User: The target is a helix-turn-helix domain containing protein from an uncultured Caudovirales phage.

Target sequence: MSARARATDPWTSMDAAMRVATQPLKSRILYLFEEHRYPLTDEQLIALYRKQAISYRWSLASDSGIRSRRSELVDEGELIDTGRTELTVSGRHTTLWGLPWLLS

Starting minibinder: NDESSEEKGKRLSKKNRAIVSKYLDDFKKETKGKPTEKQADEYLKELKKAIRKLIDENFPDYSEGEREAILKNLYKGMKALFYNYIAEMKAKN

Folding the sequences together gives this model.
């Protein structure tokens, strides 16, 4: 059975969710998306993480660490590219990421 | 206590599967091949409580919101198992 087939099976999907749960940074990122209830760019996610880390006394995470864990969550299907973008202050378009089940 | 995050994940996955299997098995037996969404939702409500307890016991240092997010991710799979079974039985009947 391929890793891709595993990811679509509900049993292996729950296994993956539990694996993500034991990785604190990924779990915190998913929590932030759930609590925010609206898509976030990476820059917005990083800013939100920094704010909430103070409040919740989470360990600091680097910008690149947060981006990497977000990318892994997208690869794993826990977050998706919403197909929407937002402009940065420099005028670049950046992807809005979101929870799949909140985008309907 | 030297359990790694990976070992913890495997252990909890095994416990999750055992609990989910029990509820799914009971659902299949009690509905006698004619399951409904209402029945599934009743079983899923109790299953969710059981899995919430597992999460609360194993992630005590997480916030309530963090534990709820974990449960929501697991619930997607739980609901799929129950509803896939309903679809399977409708196709056979």
């Amino acid at each position: 059975m391929s890793a891709r087939a595993r990811a679509t099976d509900p049993w292996t999907s729950m296994d993956a969710a539990m694996r993500v749960a034991t990785q604190p940074l990924k779990s915190r990122i998913l929590y932030l998306f759930e609590e925010h209830r609206y898509p976030l760019t990476d820059e917005q996610l990083i800013a939100l993480y920094r704010k909430q880390a103070i409040s919740y006394r989470w360990s600091l995470a680097s910008d690149s660490g947060i981006r990497s864990r977000r990318s892994e969550l997208v690869d794993e299907g826990e977050l998706i590219d919403t197909g929407r973008t937002e402009l940065t202050v420099s005028g670049r378009h950046t992807t809005l990421w979101g929870l799949p089940w909140l985008l309907s | 206590n030297d359990e790694s995050s990976e070992e913890k994940g495997k252990r909890l996955s095994k416990k999750n599967r055992a609990i989910v299997s029990k509820y799914l098995d009971d659902f299949k037996k009690e509905t006698k091949g004619k399951p409904t969404e209402k029945q599934a939702d009743e079983y899923l409500k109790e299953l969710k409580k059981a899995i919430r307890k597992l999460i609360d016991e194993n992630f005590p240092d997480y916030s309530e919101g963090e534990r709820e997010a974990i449960l929501k991710n697991l619930y997607k799979g739980m609901k799929a198992l129950f509803y896939n079974y309903i679809a399977e039985m409708k196709a056979k009947n």

Expert: The structures and binding outcomes here are all computational estimates, and none has been measured.

User: In the first round, where does S5A+G65L stand relative to the parent sequence, meaning the best design so far?

Expert: About level in predicted binding, so the parent stays. In the binder's first helix, A5 loses serine's side-chain hydrogen bond to target T22 but keeps the backbone bond and packing. In its third helix, L65 rests against target Y31, which glycine only grazed.

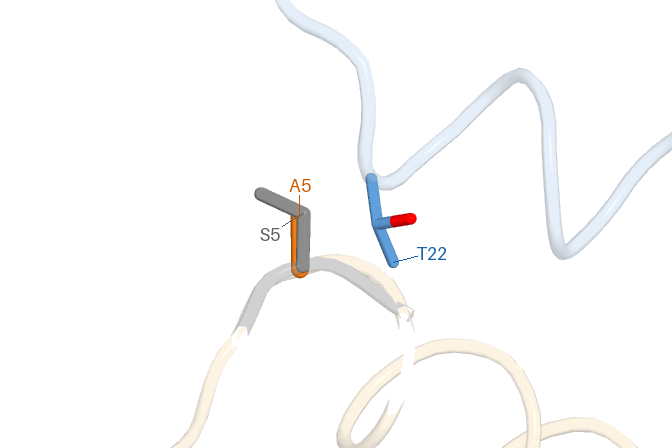
S5A beside target T22, with the old side chain gray, the new one orange and target residues blue. Throughout, dashed lines are the polar contacts of just the one model drawn; the text follows the consensus of the predictions, so the two can differ.

User: Claim: Y62Q+L74R binds better than the parent sequence. Agree or disagree?

Expert: Disagree; it is predicted to bind far worse. The binder's loop residue Y62 hydrogen-bonds to the backbone of target A21, and its third-helix L74 sits against target M14, A17 and M18. The variant cannot be placed reliably. A charge in that greasy patch is a plausible cause, though Q62 may contribute.

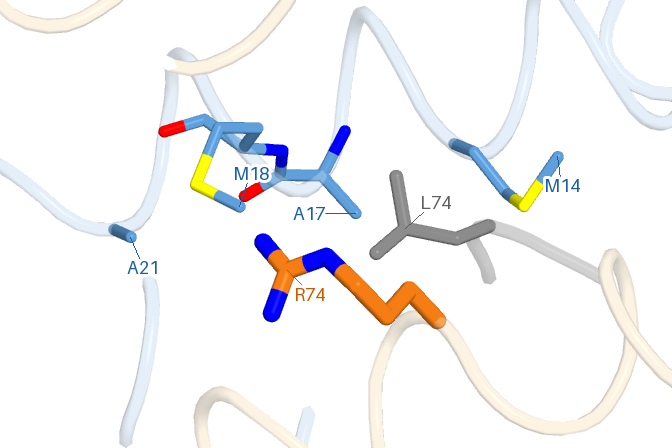
L74R with target M14, A17, M18 and A21.

User: True or false: E66K+L81R makes a weaker binder.

Expert: True, much weaker by prediction. On the binder's third helix, E66 contacts target Y31 and hydrogen-bonds to W58, while L81 covers target P10 and W11. No dependable complex emerges, so the charge reversal, the loss of leucine or both could be responsible.

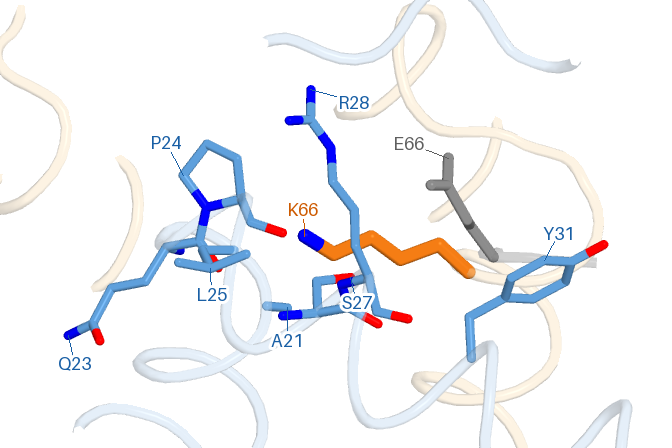
E66K, overlaid on the parent's pose, near target S27, R28 and Y31.

User: I'm worried L12S+F59M+L74F+L81F might wreck binding. Should I be?

Expert: Yes, binding is predicted to worsen sharply. In the parent, L12 meets target M18, loop residue F59 meets target A21 and T22, and L74 and L81 cover their nonpolar patches. The variant's position is uncertain. Three replacements remain hydrophobic, so shape may matter, but none can be singled out.

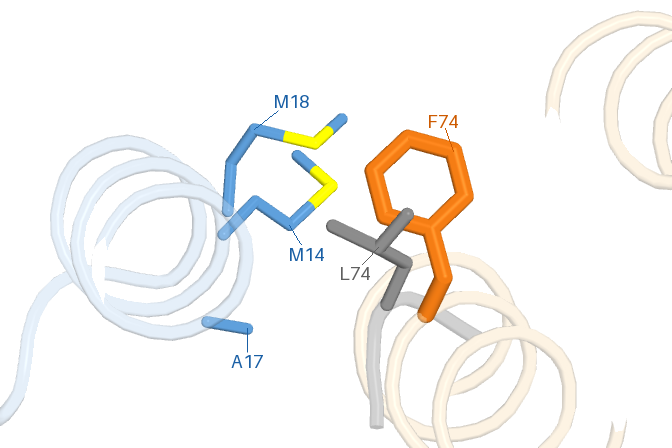
L74F, overlaid on the parent's pose, with target M14, A17 and M18.

User: Is binding lost with L74V+M78Q?

Expert: Yes, predicted binding declines. The shorter V74 reaches target M14 but no longer A17 or M18. Binder Q78 presses on M14, which methionine only brushed, and binder E66 loses its packing against target Y31 and W58. Thinner hydrophobic coverage may explain the decline.

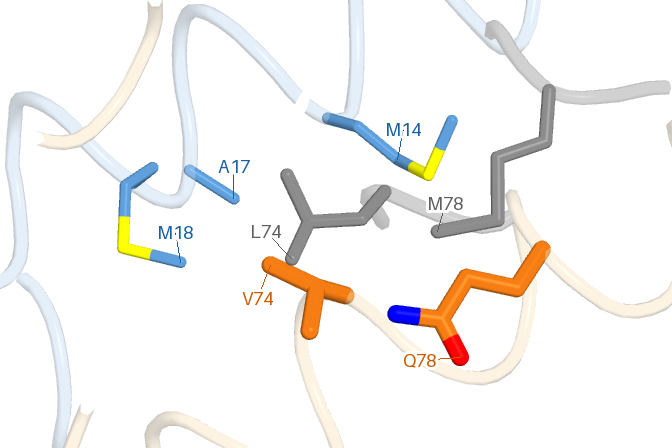
L74V+M78Q with target M14, A17 and M18.

User: Where does L12R+R17K+Y62L+K72Q stand against the parent sequence?

Expert: Far behind in the predictions. The parent's R17, in the first helix, lies against target W11 and forms a salt bridge with D15, while its K72 pairs with target E34. This round alters both, along with the residues meeting target M18 and A21. Without a trustworthy structure, the cause stays unresolved.

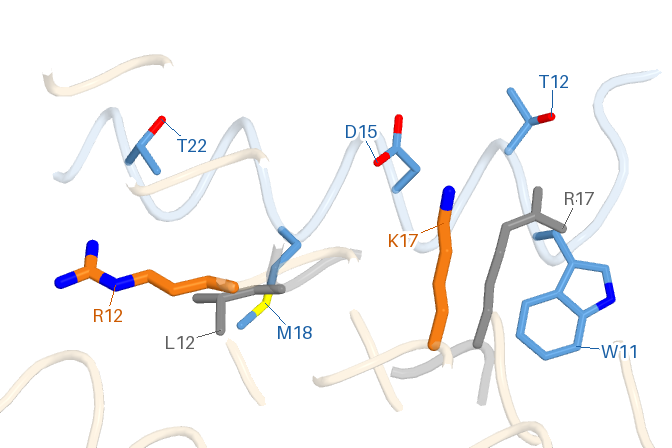
R17K and L12R near target W11, D15, M18 and T22.

User: Claim: K8Q+Y62H+K76Q+L81E is a better binder. Agree?

Expert: Disagree; its modelled binding is worse. Binder Q8 still touches target T22, and H62 keeps the bond to target A21 while adding one to S27. However, Q76 gives up lysine's contact with target W101. Binder E81 retains its packing and hydrogen-bonds to target W11, but sits near target D9, where like charges may repel.

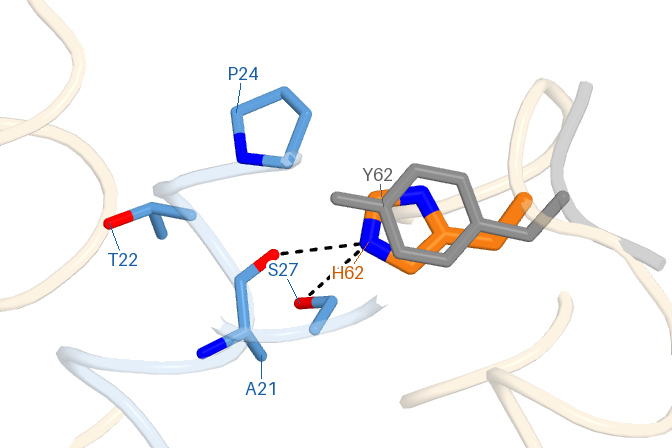
Y62H with target A21, T22, P24 and S27.

User: True or false: L54K+I70A weakens binding.

Expert: True, it is computed to be weaker. The binder's second-helix L54 skims target M18, whereas K54 makes no lasting contact. Trimming I70 nearly removes its contact with target A21. Binder L81 gains target M14, but E66 slips off target Y31. Lost nonpolar packing is a likely reason.

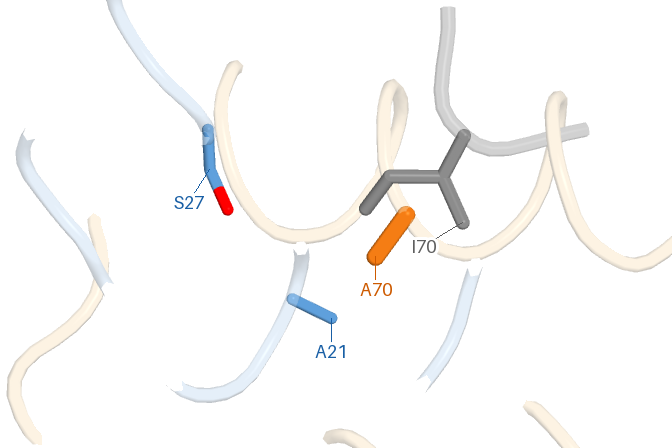
I70A with target A21 and S27.

User: Should I worry that S13T+R52K might wreck binding?

Expert: No, it seems to leave predicted binding alone, and the starting design remains the parent. Binder T13 lies against target D15 as serine did. Position 52, in the binder's second helix, has no stable target contact with either side chain.

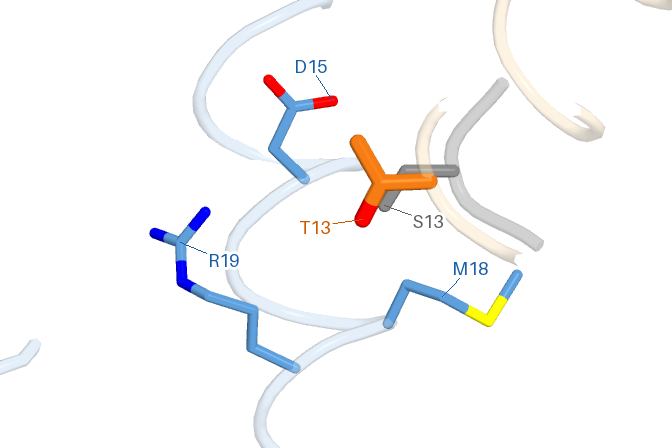
S13T with target D15, M18 and R19.

User: Is binding lost with A69F+N73M?

Expert: No, a large gain is predicted, and this becomes the parent sequence. Both sites lie in the binder's third helix. Where A69 hardly reached target Y31, F69 lies against L30, Y31 and E34. Binder N73 only skirted target A17, L30, E78 and W101, while M73 settles on W101. Larger nonpolar side chains probably fill underused space, though their separate shares are unknown.

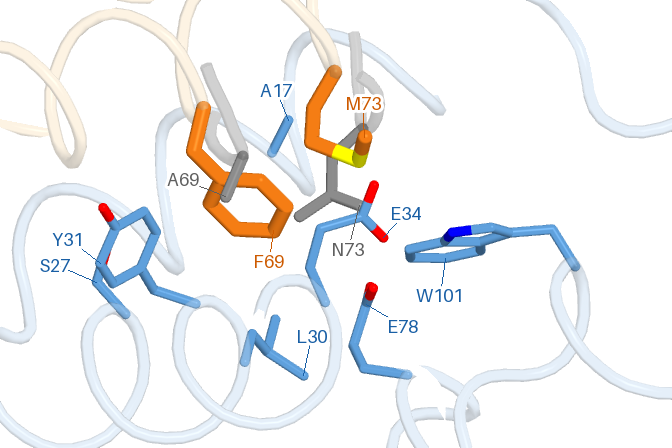
A69F+N73M with target A17, L30, Y31, E34 and W101.

User: Where does S5D+Y62H+G65D+E66Q stand relative to this parent?

Expert: Far behind it, as modelled. In this parent, E66 forms a salt bridge with target R28 besides contacting Y31 and W58; Q66 makes only glancing contacts. Binder H62 keeps its bond to target A21 but loses packing on P24, and M73 shifts from target W101 to A17. Binder D5 drops a hydrogen bond to target T22, and D65 adds little. Losing E66's network plausibly contributes.

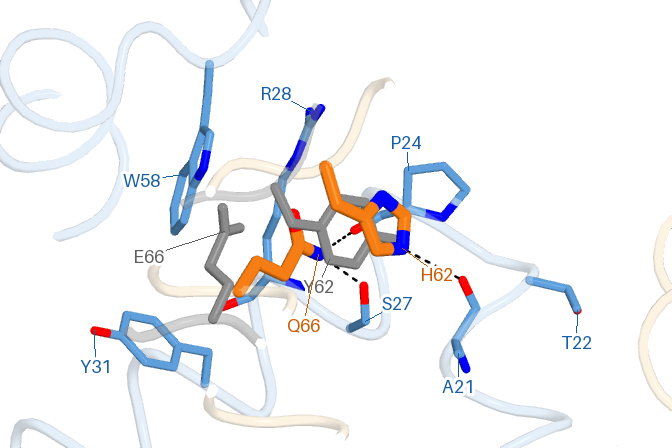
Y62H and E66Q with target A21, P24, R28, Y31 and W58.

User: Claim: N1S+K92L improves on the parent sequence. Agree or disagree?

Expert: Disagree; expected binding is about equal, so neither replacement is kept. These positions lie at opposite ends of the binder's chain, and neither engages the target consistently before or after.

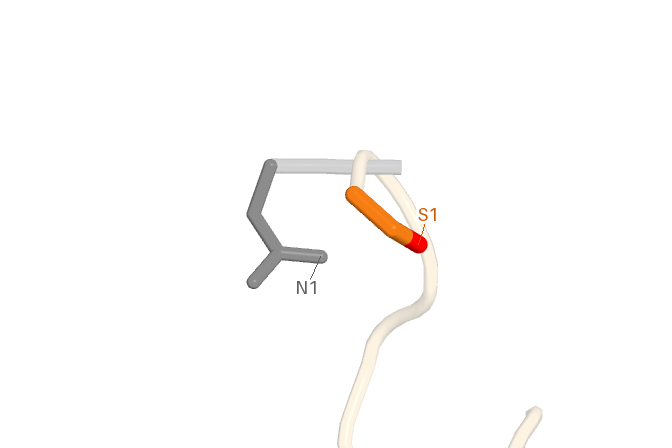
N1S, with no target residue near enough to draw.

User: True or false: S5A+K72R makes the binder weaker.

Expert: False; predicted binding barely shifts, and the parent stays. Binder R72 preserves lysine's salt bridge with target E34. A5 again keeps the backbone bond to target T22, suggesting that the serine hydroxyl is dispensable.

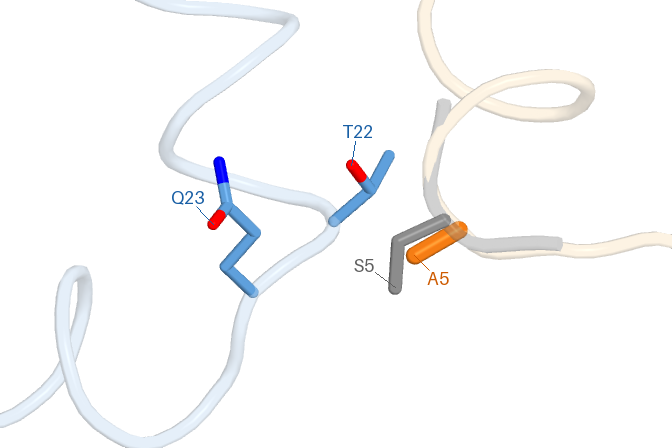
S5A with target T22 and Q23.

User: I'm worried about what E66K+L81I does to binding. Should I be?

Expert: Yes, a steep drop is predicted. Binder K66 hydrogen-bonds to target S27, but loses Y31 and W58 and puts a positive charge beside R28, formerly its salt-bridge partner. Binder I81 keeps target P10 and W11 and adds M14, while M73 loses target W101. Charge reversal is the likelier culprit, consistent with the earlier E66K round.

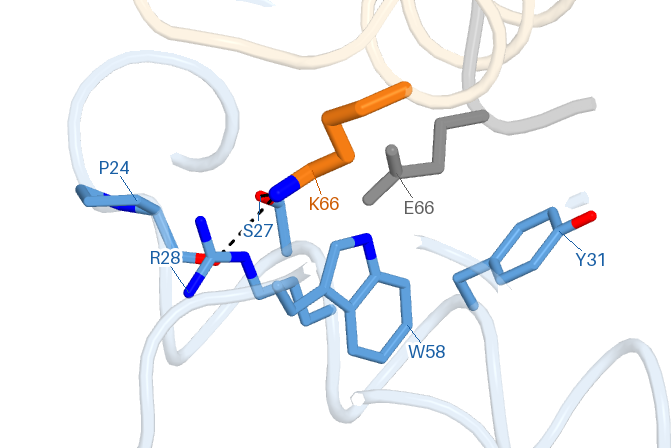
E66K with target S27, R28, Y31 and W58.

User: Is binding lost with L12W+G65Y?

Expert: Yes, computed binding falls a long way. Binder W12 keeps leucine's contact with target M18, bonds to its backbone and reaches A21. Binder Y65 and M78 gain packing on target Y31 and M14, respectively. Yet S5 loses its backbone bond and packing with target T22. Added bulk may displace the first helix, but the contacts don't fully explain so large a drop.

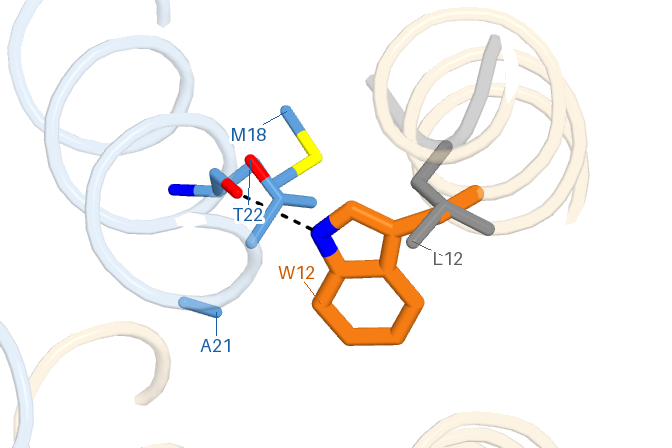
L12W with target M18, A21 and T22.

User: Where does D2N+I51V+K53P+K72M stand against the parent sequence?

Expert: Ahead in predicted binding, so all four replacements carry forward. Binder M72 trades the salt bridge with target E34 for packing on E34 and W101. Binder K76 also regains target W101, and S13 regains target D15. Positions 2, 51 and 53 make no persistent target contact. That suggests M72 helps, although the others, especially a proline in the second helix, could act through the fold.

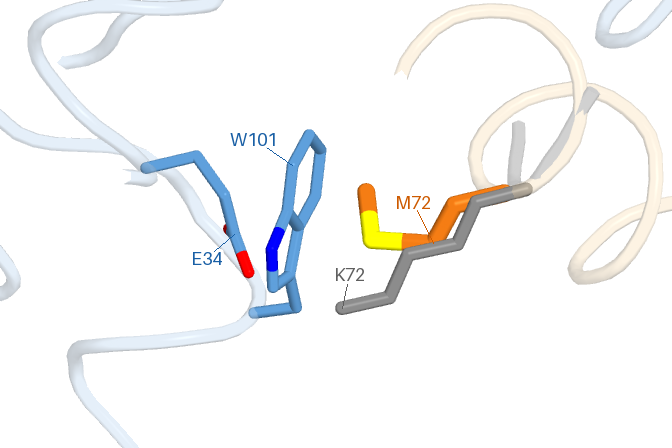
K72M with target E34 and W101.

User: Claim: N16R+G65F+K76L+G77L binds better than that parent. Agree or disagree?

Expert: Disagree; the prediction is far worse. In the parent, N16 rests on target M18 and K76 on target W101, while G65 grazes target Y31 and G77 grazes target P10 and M14. The variant has no reliable bound arrangement, so crowding by larger side chains is only a guess.

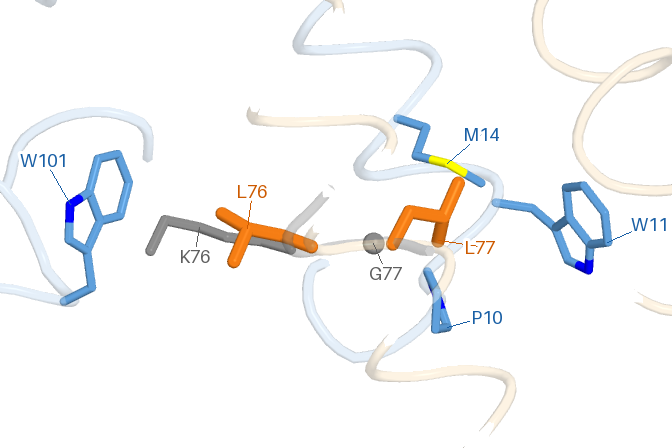
K76L and G77L, overlaid on the parent's pose, with target P10, W11, M14 and W101.

User: Which design is best overall?

Expert: The one carrying D2N+I51V+K53P+A69F+K72M+N73M, which is predicted to bind far better than the start and has a confidently modelled interface.

Its sequence: NNESSEEKGKRLSKKNRAIVSKYLDDFKKETKGKPTEKQADEYLKELKKAVRPLIDENFPDYSEGEREFILMMLYKGMKALFYNYIAEMKAKN

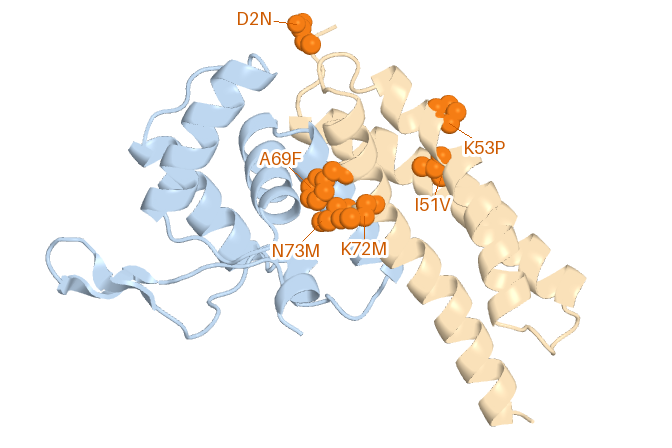
The whole final complex, with the target pale blue, the binder pale orange and side chains that differ from the start as orange spheres.

User: What does this target want from a binder?

Expert: The predictions favor well-fitted nonpolar coverage of target P10, W11, M14, M18 and A21, supplied by binder L12, V20, I55, F59, I70, L74, A80 and L81. They also favor extending it toward target L30, Y31, E34 and W101, with an aromatic ring at binder position 69 and methionines at 72 and 73, beside K76.

Among polar contacts, the favored designs keep binder E66 against target R28 and W58, binder R17 against target D15, binder Y62 bonded to target A21, and a backbone bond from position 5 to target T22.

Because replacements came in groups, individual cautions are inferences. The predictions argue against removing the negative charge at binder position 66, putting charge at 74 or 81, shrinking 70 or 74, and placing large aromatics at 12 and 65 together.